Mutating an antibody Fv against Vibrio DNA polymerase III subunit alpha

The target was the alpha subunit of Vibrio DNA polymerase III, though the sequence used may represent only one domain. The site was a largely helical surface mixing hydrophobic and charged side chains, together with the N-terminal loop.

Target sequence: MKEYTLDDAQAVANDLSDISLFLNSTSCRENEALQAIIWERLQSQIEHLQSVLSFIEMQPLLKAHLLKEQSHQALN

Starting Fv: VH: QVQLVQSGAEVKKPGASVKVSCKAFGYTYPNFYIHWVRQAPGQGLEWVGWINFDNGKTRYAQKFQGRVTMTRDTSISTAYMELSRLRSDDTAVYYCARSEPPPPYDSEDYWGQGTMVTVSS VL: DIQMTQSPSSVSASVGDRVTIACQASQSILRYLNWYQQRPGKAPQLLIYKASYLASGVPSRFSGSGSGTDFTLTINSLQPEDFATYYCQQDLSLTMTFGGGTKLEIK

Here is the predicted structure of the unmutated complex.
Amino acid sequence: MKEYTLDDAQAVANDLSDISLFLNSTSCRENEALQAIIWERLQSQIEHLQSVLSFIEMQPLLKAHLLKEQSHQALN
Amino acid sequence: QVQLVQSGAEVKKPGASVKVSCKAFGYTYPNFYIHWVRQAPGQGLEWVGWINFDNGKTRYAQKFQGRVTMTRDTSISTAYMELSRLRSDDTAVYYCARSEPPPPYDSEDYWGQGTMVTVSS
Amino acid sequence: DIQMTQSPSSVSASVGDRVTIACQASQSILRYLNWYQQRPGKAPQLLIYKASYLASGVPSRFSGSGSGTDFTLTINSLQPEDFATYYCQQDLSLTMTFGGGTKLEIK
């Protein structure tokens, strides 16, 4: 299983920053097909960032639960 | 290690349908895309479409819209591509490939071994 | 609809040579350009991502450059195992649009 890190979250955030700046450029504002591509990428990358952050938040809780279950089994 | 294993070669007649499977081993993060890419003998790579394995959303290349259906079964980590109304020019090796959402940071991708689909009259 | 054009369609070179392959997009794709290597009888493998970053395990003799619409792949000191077909692929949009490929043949 791939484990997401804050570096992964930062990479997605950097991509969002880059494409957001490009979306506001004159060349992009004057090209409707390119606008559509950038908006779709933005939405996809926002969803990806949310998934990465949810994984990072949940992982310590899941690891703590597994360690508790292992401790109970060992005492048995 | 992530590994993609595809179903075996198929021989079909024009007008039939084919369904190719792609099973992922080595467990991957659920929010990822399985792409389907084909290659006719001696030709280049042609993108067919993708399925988002987590939510089941699909995107198909315009050329295949209306003839291709991509599905997945998360319980067995398997993606499927079904191509209908087959023609002789659908003869190709069909690859599945896994990537995460369009990433500025991902240095790896994974490809299946390919499935030869032969359409002959 | 982003079109990707590769040139040349084939190139013949000797071991030790430096080879360059060009790829052009029909509109700006920023730096969202990948290069794939496909050896005969094998599935494609990622070689370079985001125009210039080497994928895991790729030798440093490979390099990529470019942004916007014009990109190049360079192989320094060509080795026998580099005999393959090379594809560029844009990933700015949520599709895998490939170039037509460049077949590298050893003289």
């Amino acid at each position: 299983m791939k484990e997401y890190t804050l570096d992964d979250a930062q990479a997605v955030a950097n991509d969002l920053s880059d494409i957001s700046l490009f979306l506001n450029s004159t060349s992009c504002r004057e090209n409707e097909a390119l606008q559509a591509i950038i908006w779709e990428r933005l939405q996809s990358q926002i969803e990806h960032l949310q998934s990465v952050l949810s994984f990072i938040e949940m992982q310590p809780l899941l690891k703590a639960h597994l360690l508790k279950e292992q401790s109970h089994q060992a005492l048995n | 290690q992530v590994q993609l294993v595809q179903s075996g070669a198929e021989v079909k007649k024009p007008g039939a349908s084919v369904k190719v499977s792609c099973k992922a081993f080595g467990y991957t993060y659920p929010n990822f895309y399985i792409h389907w890419v084909r290659q006719a003998p001696g030709q280049g790579l042609e993108w067919v479409g993708w399925i988002n394995f987590d939510n089941g959303k699909t995107r198909y290349a315009q050329k295949f819209q209306g003839r291709v259906t991509m599905t997945r079964d998360t319980s067995i980590s398997t993606a499927y591509m079904e191509l209908s109304r087959l023609r002789s020019d659908d003869t190709a090796v069909y690859y599945c490939a896994r990537s995460e959402p369009p990433p500025p940071y991902d240095s790896e991708d994974y490809w299946g071994q390919g499935t030869m689909v032969t359409v002959s009259s | 609809d982003i079109q990707m054009t590769q040139s040349p369609s084939s190139v013949s070179a000797s071991v030790g040579d430096r080879v360059t392959i060009a790829c052009q997009a029909s509109q700006s794709i920023l730096r969202y350009l990948n290069w794939y290597q496909q050896r005969p009888g094998k599935a494609p493998q990622l070689l370079i991502y985001k125009a210039s970053y080497l994928a895991s395990g790729v030798p440093s003799r490979f390099s990529g450059s470019g942004s916007g619409t014009d990109f190049t792949l360079t192989i320094n000191s060509l080795q026998p195992e580099d005999f393959a077909t090379y594809y560029c692929q844009q990933d700015l949009s949520l599709t895998m649009t490939f170039g037509g490929g460049t077949k590298l043949e050893i003289k």

All structures and effects described here came from computation, and none was measured experimentally. Binder residues are marked HC (heavy chain) or LC (light chain), and unmarked residues belong to the target. Numbering is sequential along each chain rather than by an antibody scheme. Each trial was built on the best design so far, called the incumbent.

1. HC p.Tyr105Phe removed the hydroxyl from a CDR-H3 ring that rested on target Ala11. Predicted target engagement was comparable to that of the starting design, which remained the incumbent. The phenylalanine only grazed Asp7, Asp8 and Ala11, while HC Pro102 picked up contact with Arg41. The hydroxyl apparently contributed little here.

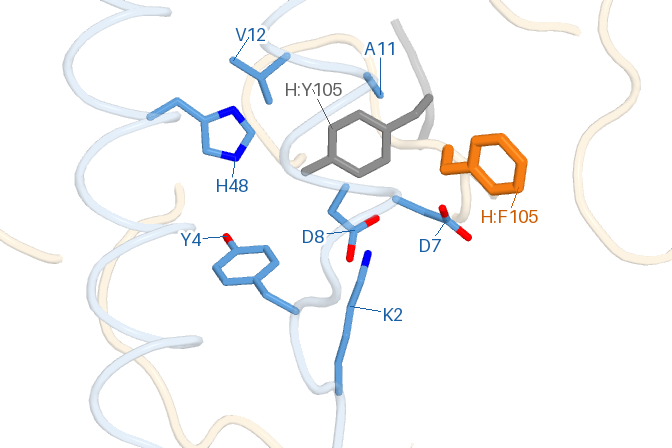
HC p.Tyr105Phe near target Asp7, Asp8 and Ala11, with the old side chain in gray, the new one in orange and target residues in blue. The close-ups each come from a single predicted structure, whose polar contacts are dashed; some don't hold up in repeat predictions, and the text doesn't count them.

2. HC p.Tyr105Gln replaced the same ring on Ala11 with a flexible amide. After this mutation, the Fv was expected to bind as before, and the tyrosine stayed. Glutamine also lay against Ala11, suggesting that this small contact did not require an aromatic residue.

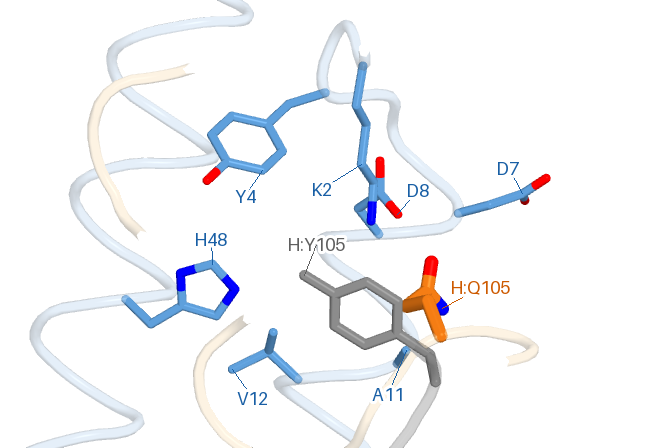
HC p.Tyr105Gln with target Asp8, Ala11 and Val12.

3. LC p.Leu92Phe enlarged a CDR-L3 residue that sat against target Ile37 and Ile38 and hydrogen-bonded to Arg41 through its backbone. Set against the incumbent, the variant had inferior predicted binding and was dropped. The ring reached Leu34 as well as both isoleucines, but the backbone bond disappeared. LC Ile2 also lost Ile37, and LC Tyr32 lost Ile19. The extra bulk probably shifted the light chain on the helices, costing more than the added hydrophobic contact returned.

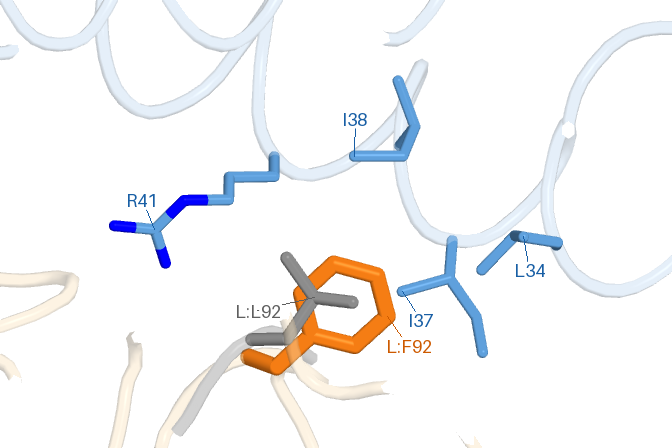
LC p.Leu92Phe among target Leu34, Ile37, Ile38 and Arg41.

4. HC p.Tyr29Gln and HC p.Pro101Asn came together. The CDR-H1 tyrosine had only brushed target Tyr4 and Phe55, while the CDR-H3 proline leaned on His48. Versus the incumbent, the pair was computed to be equivalent and was not kept. The glutamine bonded to the Lys2 backbone and contacted Lys2 and Tyr4, but the asparagine hardly reached His48. Hydrogen bonds also formed from HC Pro30 to Tyr4 and from HC Asn31 to His48, while that from HC Pro102 to Gln45 vanished. Gains and losses may have cancelled.

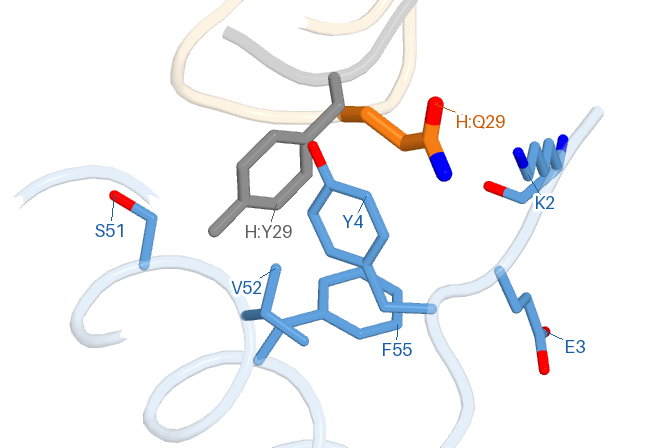
HC p.Tyr29Gln beside target Lys2, Tyr4 and Phe55.

5. LC p.Tyr32Ala was paired with LC p.Ser93Met. The CDR-L1 tyrosine had hydrogen-bonded to target Asp15 and lain across Asp15, Ile19 and Arg41, and the CDR-L3 serine had touched Ile37. The variant's modelled affinity appeared far lower than the incumbent's, and it was discarded. It could not be placed reliably on the target, so there were no new contacts to interpret. Truncating the well-connected tyrosine was a plausible cause, but the methionine could not be ruled out.

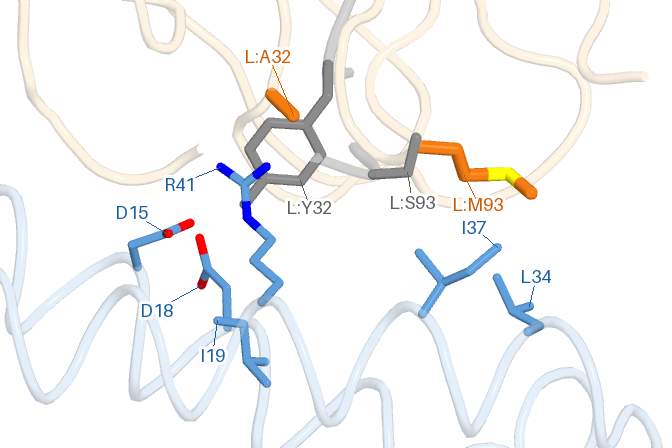
LC p.Tyr32Ala and LC p.Ser93Met with target Asp15, Ile19, Ile37 and Arg41.

6. HC p.Asn31Ile, HC p.Asn52Phe and HC p.Pro104Leu altered CDR-H1, H2 and H3, respectively. HC Asn31 had hydrogen-bonded to target Ser51, HC Asn52 had no consistent partner, and HC Pro104 had rested on Ala11 and Asp15. Engineered into the incumbent, these mutations tightened predicted binding, and all were carried forward. The isoleucine nestled against Tyr4, Ser51 and Val52, with a backbone bond to Tyr4. The leucine reached Tyr4, Asp8, Val12 and His48, while the phenylalanine found no lasting contact. HC Pro103 gained Val12, although HC Pro102 lost its bond to Gln45 and HC Tyr105 left Ala11. Burying more nonpolar surface around Tyr4 probably helped, but no single mutation could be credited.

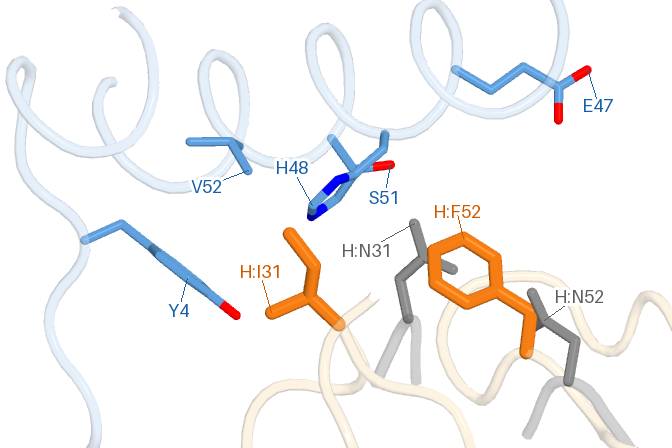
HC p.Asn31Ile and HC p.Asn52Phe near target Tyr4, His48, Ser51 and Val52.

7. This trial combined HC p.Tyr29Phe, HC p.Arg59Lys and LC p.Leu94Phe. The tyrosine had no stable contact, the CDR-H2 arginine formed a salt bridge with target Glu40, and the CDR-L3 leucine touched Glu40 and Ser44. Computed engagement was comparable to the incumbent's, so none was retained. HC Phe29 met Phe55 and Leu62, the lysine kept the bridge, and LC Phe94 lay against Arg41, Ser44 and His48. HC Tyr33 and HC Phe52 gained His48, but HC Leu104 lost it and HC Ile31 lost its bond to Tyr4. The interface seemed to have traded contacts without net benefit.

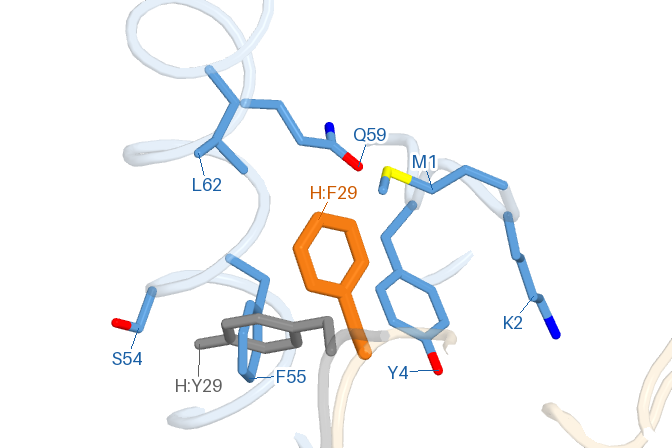
HC p.Tyr29Phe with target Tyr4, Phe55 and Leu62.

8. HC p.Pro103Gly removed a ring that contacted target Val12 and Asp15 from the proline-rich CDR-H3. After this mutation, the Fv was predicted to bind more tightly and became the incumbent. The glycine merely skimmed Ala11, but HC Tyr33 now hydrogen-bonded to His48 and, along with HC Phe52, pressed against it. The salt bridge from HC Lys57 to Glu47 was lost, as was packing of HC Leu104 on His48 and of LC Tyr32 on Asp15. A more flexible loop may have let the heavy chain settle better. However, similar His48 contacts had appeared in trial 7 without a gain, so contacts alone did not explain the result.

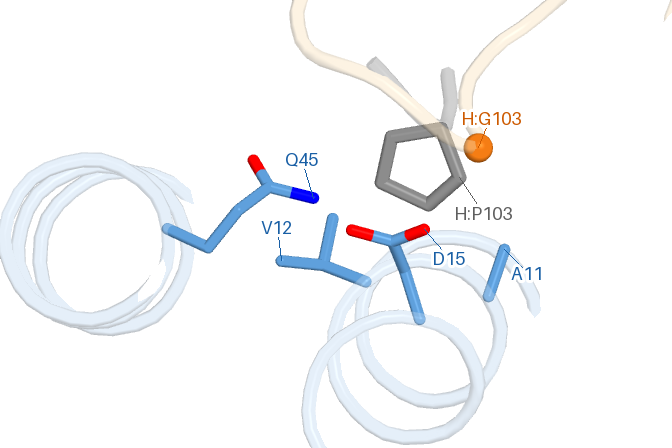
HC p.Pro103Gly near target Ala11, Val12 and Asp15.

9. HC p.Phe52Gln and LC p.Leu30Met changed a CDR-H2 ring lying on target His48 and a CDR-L1 leucine lying on Phe22. Set against the incumbent, this variant showed superior modelled binding, and both mutations were kept. The glutamine scarcely touched His48, whereas the methionine spanned Asp18 and Phe22. LC Ser28 also gained Phe22, and HC Ile31 lost Val52. A longer, pliable side chain may have suited the aromatic face of Phe22, although the two mutations were never separated.

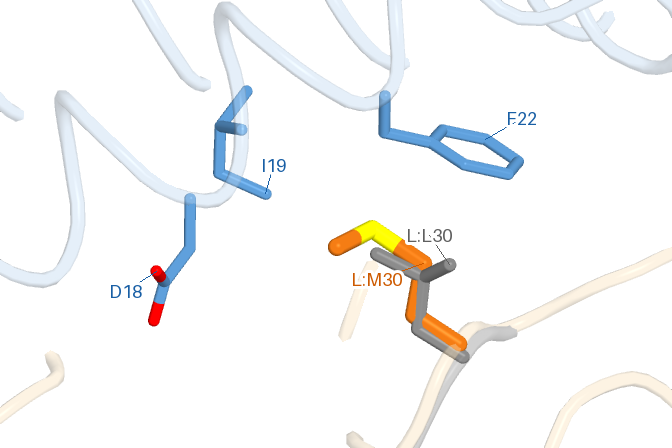
LC p.Leu30Met beside target Asp18, Ile19 and Phe22.

10. HC p.Thr28Glu put an acid at a CDR-H1 position whose backbone hydrogen-bonded to that of target Lys2. Versus the incumbent, predicted binding was equivalent, and the threonine stayed. The glutamate kept the backbone bond and added packing and a salt bridge with Lys2, while HC Tyr105 stopped packing against Asp8. Ion pairs often barely repay the cost of shedding water, which may have applied here.

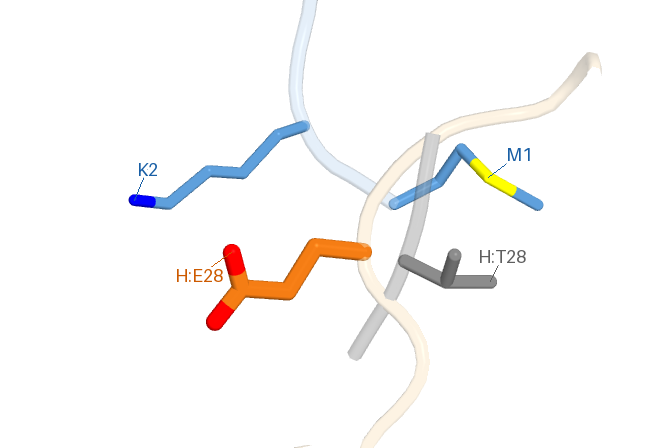
HC p.Thr28Glu with target Met1 and Lys2.

11. HC p.Pro30Leu accompanied HC p.Gln52Tyr. The CDR-H1 proline had sat among target Met1, Tyr4 and Phe55, and the glutamine had just reached His48. The variant's computed affinity seemed lower than the incumbent's, and it was set aside. The tyrosine lay on His48 and HC Ile31 regained Val52, but the leucine held no steady contact. HC Thr28 lost its backbone bond to Lys2, and HC Tyr105 let go of Asp8. The proline may have shaped CDR-H1 to fit the target's N-terminus, though the tyrosine could also have contributed to the loss.

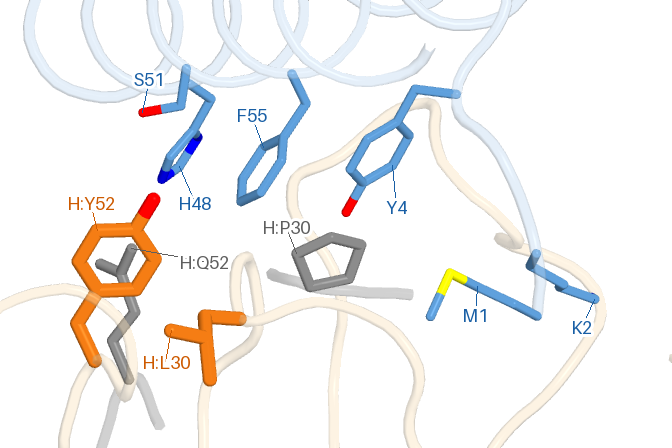
HC p.Pro30Leu and HC p.Gln52Tyr with target Met1, Tyr4, His48 and Phe55.

12. HC p.Tyr105Leu replaced a residue that by now leaned on target Asp8 and hydrogen-bonded to it. Engineered into the incumbent, the mutation preserved predicted binding and was not adopted. The leucine made no persistent contact, so, as in trials 1 and 2, this position appeared to bear little load.

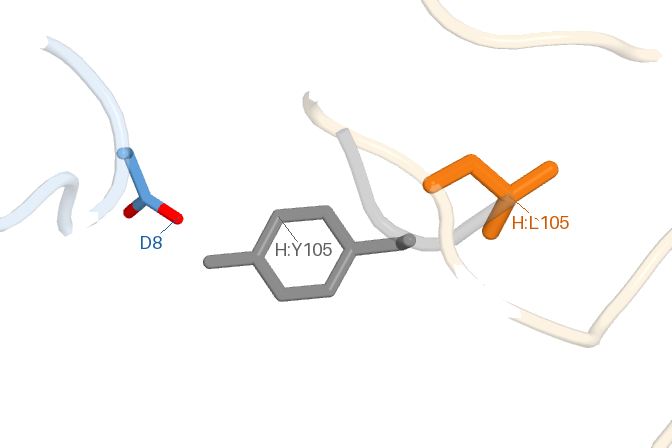
HC p.Tyr105Leu beside target Asp8.

13. LC p.Tyr32Glu introduced a negative charge where the ring had bonded to target Asp15 and covered Asp15, Ile19 and Arg41. Modelled engagement was comparable to that of the incumbent, which stood. The glutamate formed a salt bridge with Arg41 but sat near the like-charged Asp15, and LC Lys50 came close to Arg41. At Ser44, HC Tyr33 gained a hydrogen bond and LC Leu94 lost contact. Attraction and repulsion probably offset each other.

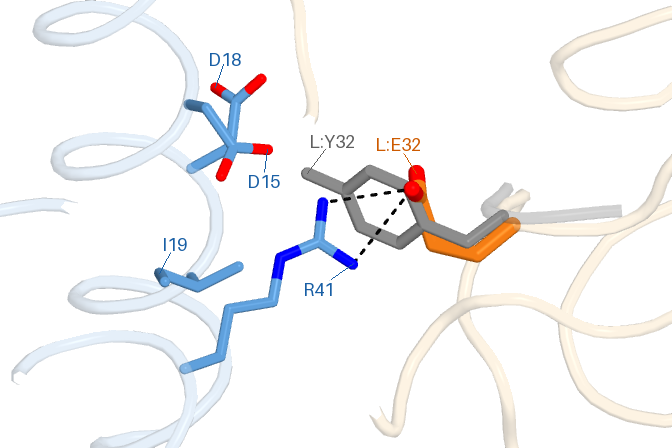
LC p.Tyr32Glu among target Asp15, Asp18, Ile19 and Arg41.

14. HC p.Tyr29Phe was tried with LC p.Leu92Ile and LC p.Ser93Tyr. The tyrosine now lay along target Lys2, Glu3 and Tyr4, the leucine touched Ile37 and Ile38 with its backbone bonded to Arg41, and the serine touched Ile37. After these mutations, the Fv was expected to bind more loosely, and they were rejected. HC Phe29 kept the same partners, and HC Tyr27 gained Met1. LC Ile92 held the Arg41 bond but lost Ile37. LC Tyr93 contacted Ile37, Glu40 and Arg41 and bonded to Glu40, while LC Leu94 lost Ser44. A poorer CDR-L3 fit, from beta-branching or the added ring, was a plausible but unisolated cause.

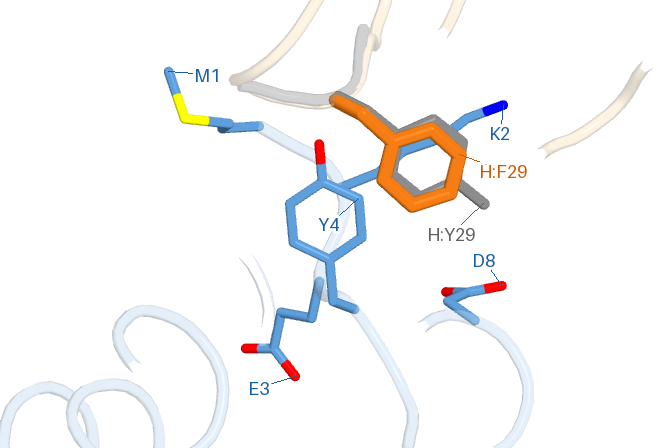
HC p.Tyr29Phe alongside target Lys2, Glu3 and Tyr4.

15. HC p.Tyr27His and LC p.Tyr32Lys replaced, respectively, a CDR-H1 ring on target Lys2 and the CDR-L1 ring over Asp15, Ile19 and Arg41. Set against the incumbent, the variant was indistinguishable in predicted binding and was not kept. The histidine still touched Lys2. The lysine formed salt bridges with Asp15 and Asp18 but lay near Arg41. This mirrored trial 13 and suggested that either charge met both attraction and repulsion here.

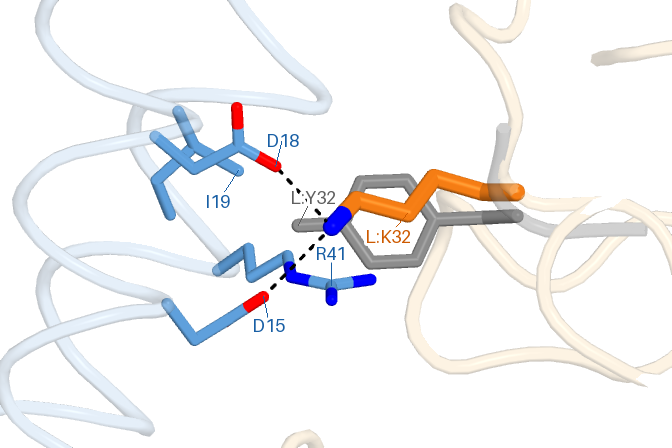
LC p.Tyr32Lys among target Asp15, Asp18, Ile19 and Arg41.

The best design overall came from trial 9. Relative to the start, it carried HC p.Asn31Ile, HC p.Asn52Gln, HC p.Pro103Gly, HC p.Pro104Leu and LC p.Leu30Met. Its predicted binding was far better, and its interface was modelled with confidence.

Final Fv: VH: QVQLVQSGAEVKKPGASVKVSCKAFGYTYPIFYIHWVRQAPGQGLEWVGWIQFDNGKTRYAQKFQGRVTMTRDTSISTAYMELSRLRSDDTAVYYCARSEPPGLYDSEDYWGQGTMVTVSS VL: DIQMTQSPSSVSASVGDRVTIACQASQSIMRYLNWYQQRPGKAPQLLIYKASYLASGVPSRFSGSGSGTDFTLTINSLQPEDFATYYCQQDLSLTMTFGGGTKLEIK

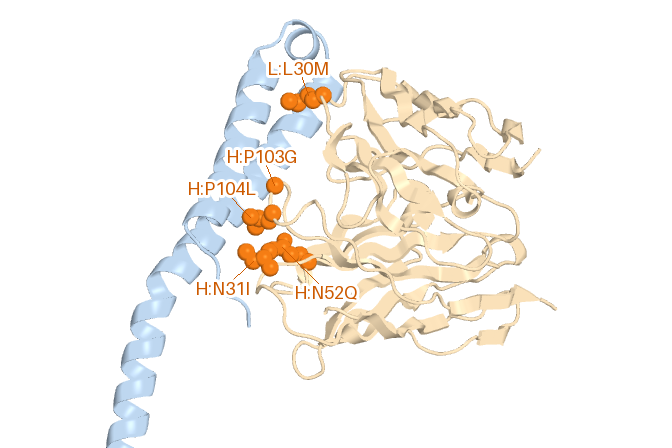
The final complex, with the target in pale blue, the binder in pale orange and side chains that differ from the start as orange spheres.

On the heavy chain, the predictions favored HC Pro30 and a hydrophobic HC Ile31 against target Tyr4 and Phe55, with the HC Thr28 backbone paired to Lys2. In CDR-H3 they favored flexible HC Gly103, the only gain isolated by a single mutation, beside aliphatic HC Leu104 on Val12. HC Tyr33 and HC Pro101 engaged His48, while positive HC Lys57 and HC Arg59 met Glu47 and Glu40. HC Tyr105 tolerated every replacement tried.

On the light chain, they favored pliable, nonpolar LC Met30 on target Phe22, and LC Leu92 on Ile37 and Ile38 with its backbone bonded to Arg41. LC position 32 seemed to need a side chain long enough to reach Asp15 or Arg41, and extra salt bridges brought no predicted gain. The predictions argued against phenylalanine at LC position 92 and, less certainly because the mutations came in combination, against isoleucine there, truncating LC Tyr32, enlarging LC Ser93 or replacing HC Pro30.